# Designing a minibinder for an Ignicoccus PfpI-family protease

The target is a PfpI-family intracellular protease from Ignicoccus.

Target sequence: MRAVILVGPMVDEYEVVVPYSLFKAYGFEVDIASFKAGEEVVGKRGVKLELVPNKSFSELKADEYDAVIIAGGYAPDKVRRDENVKRFVREMYEKGKLVLSICHGGWVLISAGVAKGKKVTGSKGIWDDLRNAGAEPVDEPLVIDGNVVSVKTWREFDHLIKNFDKVLKAIKGTSG

Starting binder: MKKREELKKEYRKKGKKIILKAVKFMRDKGDDDDDDDPEKVTRKIVAALQKIIEDFIKEVKKLRKDD

In silico complex, binder last:
Amino acid sequence: MRAVILVGPMVDEYEVVVPYSLFKAYGFEVDIASFKAGEEVVGKRGVKLELVPNKSFSELKADEYDAVIIAGGYAPDKVRRDENVKRFVREMYEKGKLVLSICHGGWVLISAGVAKGKKVTGSKGIWDDLRNAGAEPVDEPLVIDGNVVSVKTWREFDHLIKNFDKVLKAIKGTSG
Amino acid sequence: MKKREELKKEYRKKGKKIILKAVKFMRDKGDDDDDDDPEKVTRKIVAALQKIIEDFIKEVKKLRKDD
């Protein structure tokens, strides 16, 4: 099984490294994707990520992945603008694959057109945006709505970890 | 076949516990910057988690090779 984490400048480092570790522990191959492959990313905490992107957004193909993880911080404000990201996330959603949004990652859900009609959590800073896009922001640490799963922030990752088997079953299917 | 699946399940459970402990440590220290450089604290946490997971993956590969 393969997963990809979408990152960009000013990403929350914790929202990259913890999901990376969790998916690897479950036997996933995990890619890191950004605007340019091979280019180091500095997160919002000033840390240069050792997990250097090995994929560019332009090379992402939904058929090659079972899960997409949208890390938060400030990065989603720029990541959401990328036409390849919008297409990839929408295709992942339409194919019933896991779409996992963390913190401000919901901005990408909005821009990809997959938030409408969904119950979503995340940073309170995006809740008006979620509501105006036709989603229902929910004040819960973890929200599972079909194949769209959301977590408030890294602070609530205990809920994601404890319920990860349930999160993976929410996809109802696996790519071989 | 059964023993192999039970071992994989046990390693996943162990990996989850380790990651959960790291998250609890991050919640206690991740925003604490009074005496420490936040970048330095973050580097230590990231490095510790990566090492723990690398060691865990290495053990899983041994089990697959021995089959």

All structures and binding effects described here are predicted by computation, not measured.

## The inner faces of the binder's two helices

What does V23I/T42I/L49F do to the starting binder?

Prediction: Computed binding goes down sharply. Originally, V23 in helix 1 rests on the target's V18 and F157. In helix 2, T42 hydrogen-bonds to target Y14 and lies against R45 and V47, while L49 covers target V17 and V18. The mutant has no reliable modelled pose. All three side chains grow and T42's hydroxyl disappears, so crowding or the missing hydrogen bond could be responsible, but no single mutation can be blamed.

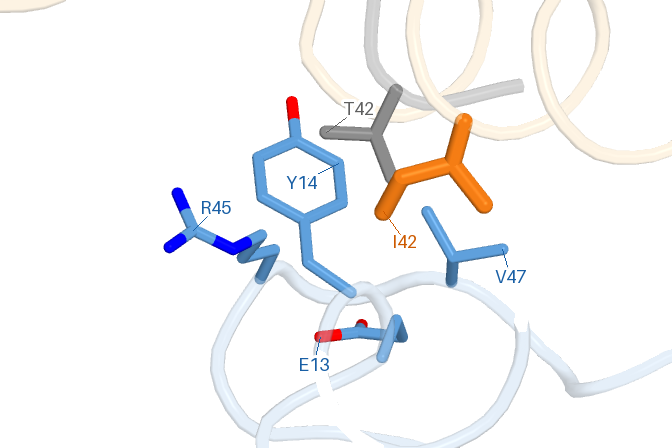
T42I, overlaid on the earlier pose near target E13, Y14, R45 and V47, with the old side chain gray, the new one orange and target residues blue. Dashes in these pictures mark polar contacts in a single prediction; the discussion ignores those that don't recur across predictions.

How does L20V, in helix 1, compare with the starting binder?

Prediction: Computed binding goes down. L20 lies against the target's D158, I161 and K162, and with valine the complex cannot be modelled confidently. The shorter side chain may fail to reach this patch. The starting binder remains the working design.

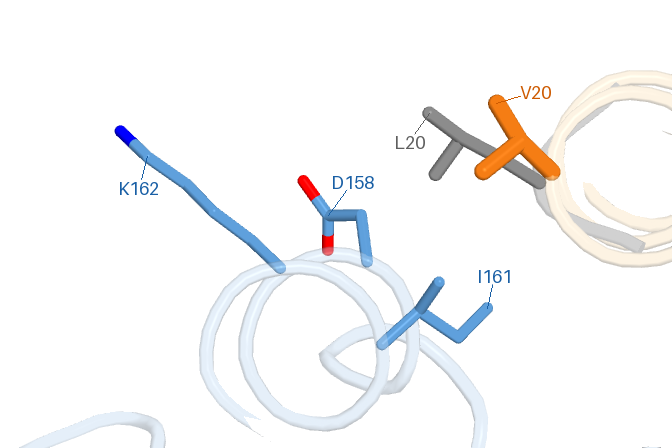
L20V beside target D158, I161 and K162.

## The surface around target W154 and R155

What happens with G30D?

Prediction: This mutation sends computed binding up. Binder G30, in helix 1, has no lasting contact with the target. Aspartate sits against target W154 and forms a salt bridge with R155, which the binder's D31 already engages in the starting design. Adding a negative charge beside this arginine probably explains the gain. The mutant becomes the working design.

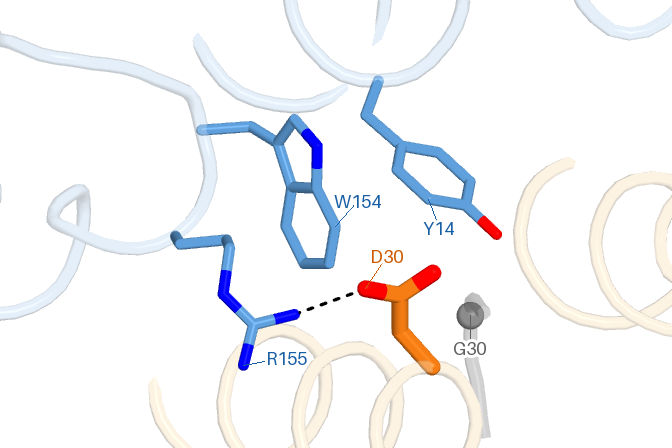
G30D with target Y14, W154 and R155.

## Along the target helix from V17 to A25

How does the working design respond to I19L/Q50L/I57E?

Prediction: Computed binding goes up. In helix 1, L19 touches the same target residues as isoleucine: S21, L22 and I161. In helix 2, L50 gives up glutamine's hydrogen bond to target E50 but stays against that residue and also reaches V17, Y20 and L51. I57 only grazes target K24, whereas E57 lies along it and forms a salt bridge. Binder V23 loses touch with target V18.

The wider nonpolar contact and the new charge pair are both plausible contributors, though their effects cannot be separated. All three mutations join the working design.

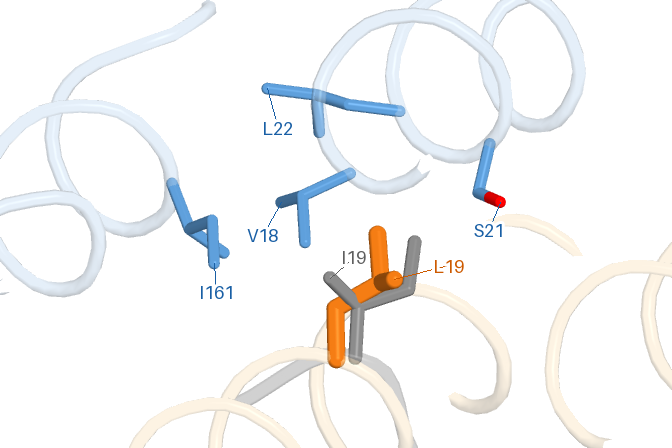
I19L among target V18, S21, L22 and I161.

## The target loop from R45 to V47

Does R43K, in helix 2, make a difference?

Prediction: Computed binding stays about level. Arginine and lysine both lean on target V47, and either long, positive side chain seems adequate for that. The working design keeps R43.

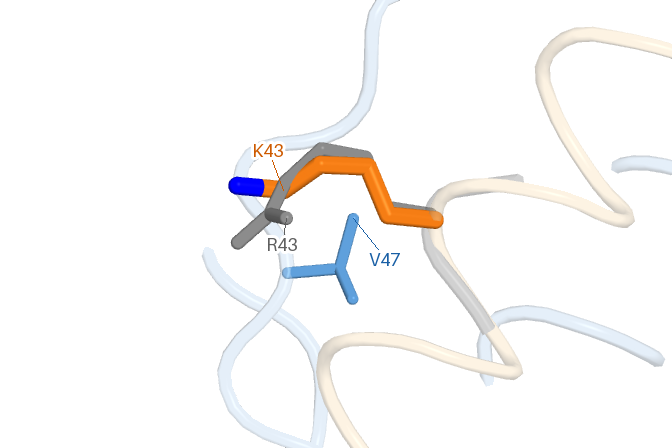
R43K next to target V47.

What about P38I, in the same helix?

Prediction: There is little change in computed binding. Proline makes no persistent target contact, while isoleucine reaches target R45. Touching a flexible, charged loop side chain may be worth little to a nonpolar group. P38 stays.

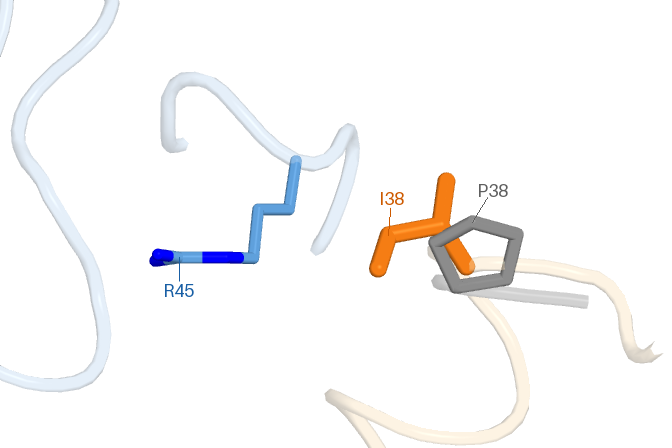
P38I next to target R45.

## Helix 1 against target Y14, W154 and F157

What is the effect of M26Q?

Prediction: Computed binding goes down steeply. Binder M26 nestles among target Y14, V18 and W154. Glutamine keeps the two aromatic neighbors but loses V18. Elsewhere, binder F56 gains contact with target A25, and binder L50 loses target Y20. The two side chains are similar in length, so the likely problem is a polar amide in a hydrophobic setting. M26 is retained.

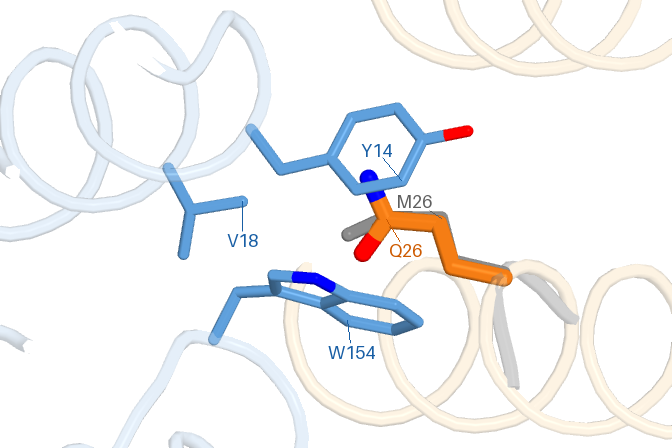
M26Q among target Y14, V18 and W154.

How does D30Q fare?

Prediction: It brings computed binding down. Glutamine still touches target W154 and adds a hydrogen bond to Y14, but the salt bridge with R155 is gone. Together with G30D, this suggests that the charge pair matters more than simply filling the space. The working design keeps D30.

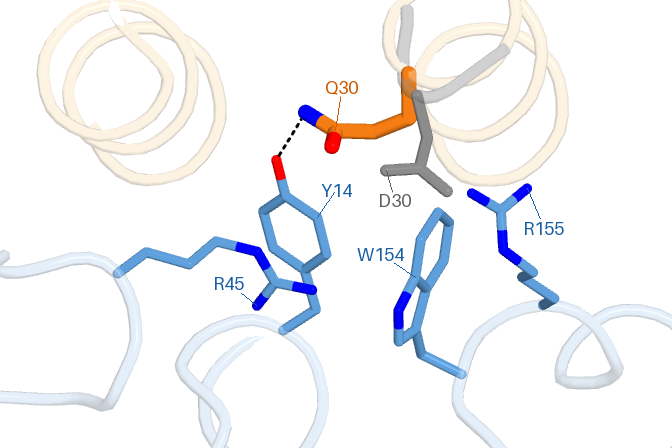
D30Q with target Y14, R45, W154 and R155.

What follows from V23F?

Prediction: Computed binding goes down. Binder V23 touches only target F157, while phenylalanine also reaches W154, R155, D158 and I161. Other contacts shift too. Binder K16 leaves target Y26 for a hydrogen bond to the backbone of K162 and a salt bridge with D165, and the binder's K24 comes close to the like-charged target K162. The ring may be too bulky to fit without displacing helix 1, so V23 stays.

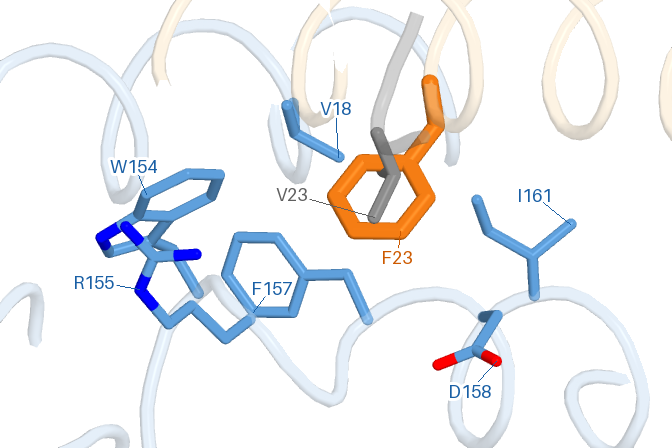
V23F with target V18, W154, R155, F157, D158 and I161.

And V23D, at the same position?

Prediction: Computed binding goes down by a wide margin, and no dependable pose emerges. Aspartate would replace valine's nonpolar contact with target F157 by a charge, near the target's own acidic D158. Position 23 appears to need a side chain that is both compact and nonpolar. The working design is unchanged.

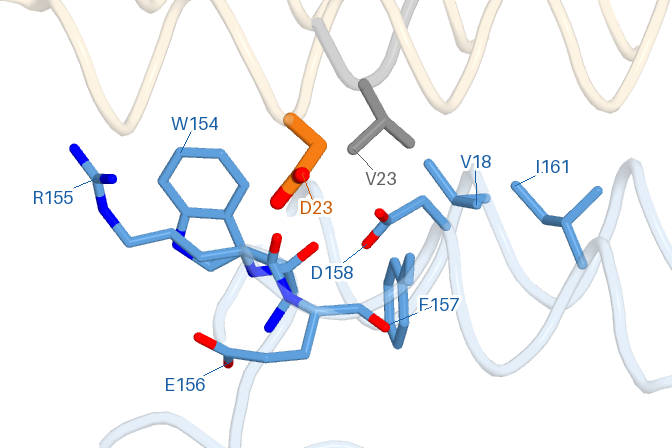
V23D, overlaid on the earlier pose near target V18, W154, R155, E156, F157, D158 and I161.

## Contacts spread across both helices

Where does R27Q/L50Y/E57R leave the binder?

Prediction: This mutant takes computed binding down. Binder R27 lies against target W154 and R155, hydrogen-bonds to the R155 backbone and forms a salt bridge with D158. Glutamine keeps only the backbone bond. Binder Y50 retains leucine's contacts with target V17, E50 and L51 and hydrogen-bonds to the backbones of the latter two, but loses Y20. R57 makes no stable contact, as might be expected of a positive charge facing target K24.

The lost packing and salt bridges may outweigh the new hydrogen bonds, though each mutation's share is unknown. None is carried forward.

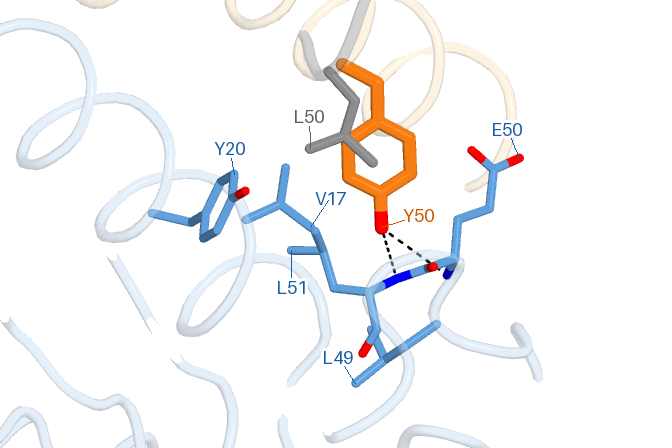
L50Y with target V17, Y20, L49, E50 and L51.

What does G15V/E39K do?

Prediction: With this pair, computed binding goes up. G15, in helix 1, has no steady partner, whereas valine meets target A25. Binder R12 gains a hydrogen bond to the backbone of A25, and binder F56 also settles against it, while binder M26 loses target V18. In helix 2, K39 touches target G46 just as glutamate does.

Valine may help by filling the gap beside A25, but the charge reversal at position 39 could also contribute. Both mutations enter the working design.

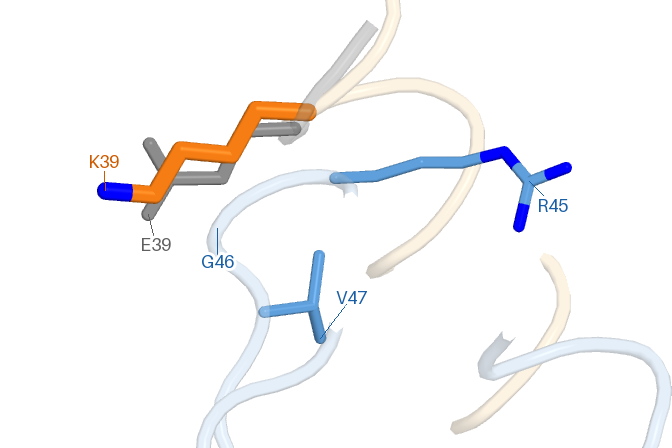
E39K beside target R45, G46 and V47.

## The target-facing side of helix 1

How does M26Q behave in this updated working design?

Prediction: Again, computed binding goes down sharply. Both methionine and glutamine touch target Y14 and W154, and glutamine even hydrogen-bonds to Y14. Binder L19 picks up target V18. Because M26 has no V18 contact to lose here, the cost of placing an amide against the aromatic rings better explains both results. M26 stays.

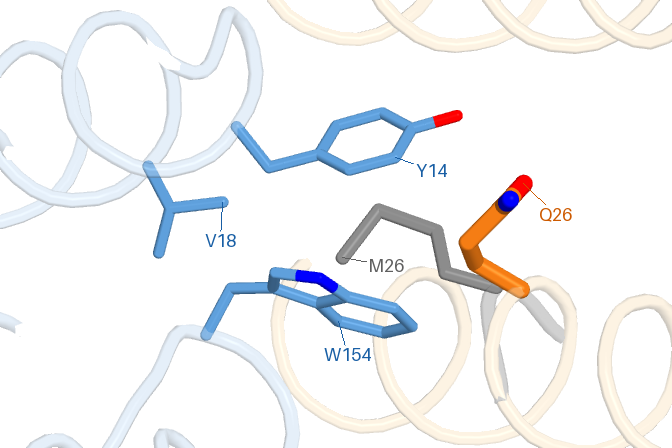
M26Q with target Y14, V18 and W154.

What comes of V15A/L19F/D30E?

Prediction: Computed binding goes down. Binder A15 only brushes target A25, which valine contacts firmly. F19 keeps leucine's contacts with target S21 and L22 and adds A25 and I161. E30 stays against target W154, but its salt bridge is with R45 instead of R155. Binder I53 gains contact with A25 as binder R12 stops resting on it.

Looser packing at 15, extra bulk at 19 or the redirected salt bridge could each be the cause. The mutant is set aside.

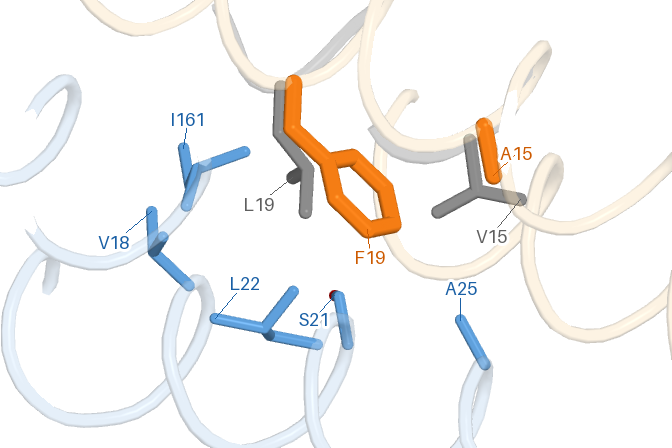
L19F and V15A with target V18, S21, L22, A25 and I161.

How does R27K compare with the working design?

Prediction: Computed binding is essentially unchanged. Lysine reproduces arginine's contacts with target W154 and R155, including the hydrogen bond to the R155 backbone. Either long, basic side chain seems to serve, and R27 is kept.

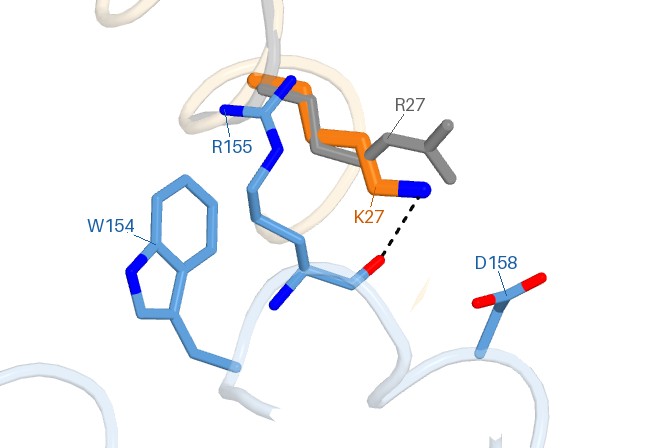
R27K with target W154, R155 and D158.

## What this target wants from a binder

The best design carries G15V/I19L/G30D/E39K/Q50L/I57E. Its computed binding is far stronger than the starting binder's, and its interface is modelled with confidence.

Final binder: MKKREELKKEYRKKVKKILLKAVKFMRDKDDDDDDDDPKKVTRKIVAALLKIIEDFEKEVKKLRKDD

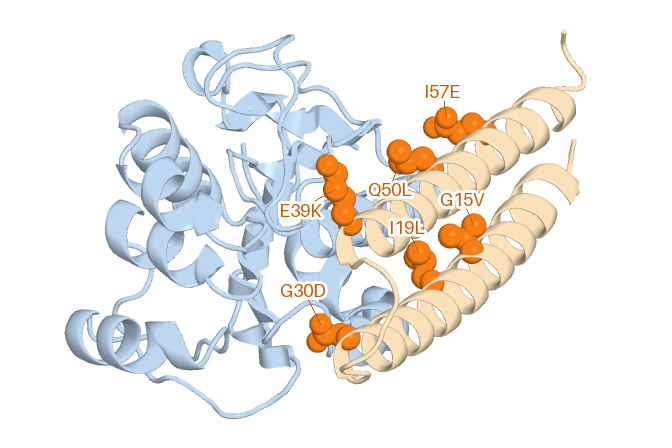
The whole final complex, with the target pale blue, the binder pale orange and side chains that differ from the start as orange spheres.

The predictions favor a well-fitted nonpolar face on helix 1. The clearest preferences are for binder L20 against target D158, I161 and K162, a compact V23 against target F157, and M26 against target Y14 and W154. Binder D30 supplies a favored negative charge beside target R155.

Other features have support only in combination: binder V15 on target A25, L19 on target S21 and L22, L50 on target V17, Y20 and L51, and E57 paired with target K24. Binder K39 also arrives in a combination, with no new contact to explain a benefit. The model retains T42's hydrogen bond to target Y14, along with V46 and L49 on target V17. Binder positions 27 and 43 accept arginine or lysine, and 38 accepts proline or isoleucine.

The predictions argue against shortening L20, placing a large ring or an acid at 23, putting a polar amide at 26, or neutralizing D30. Extra contacts and hydrogen bonds appear to be no substitute for side chains whose size, polarity and charge suit the target surface they face.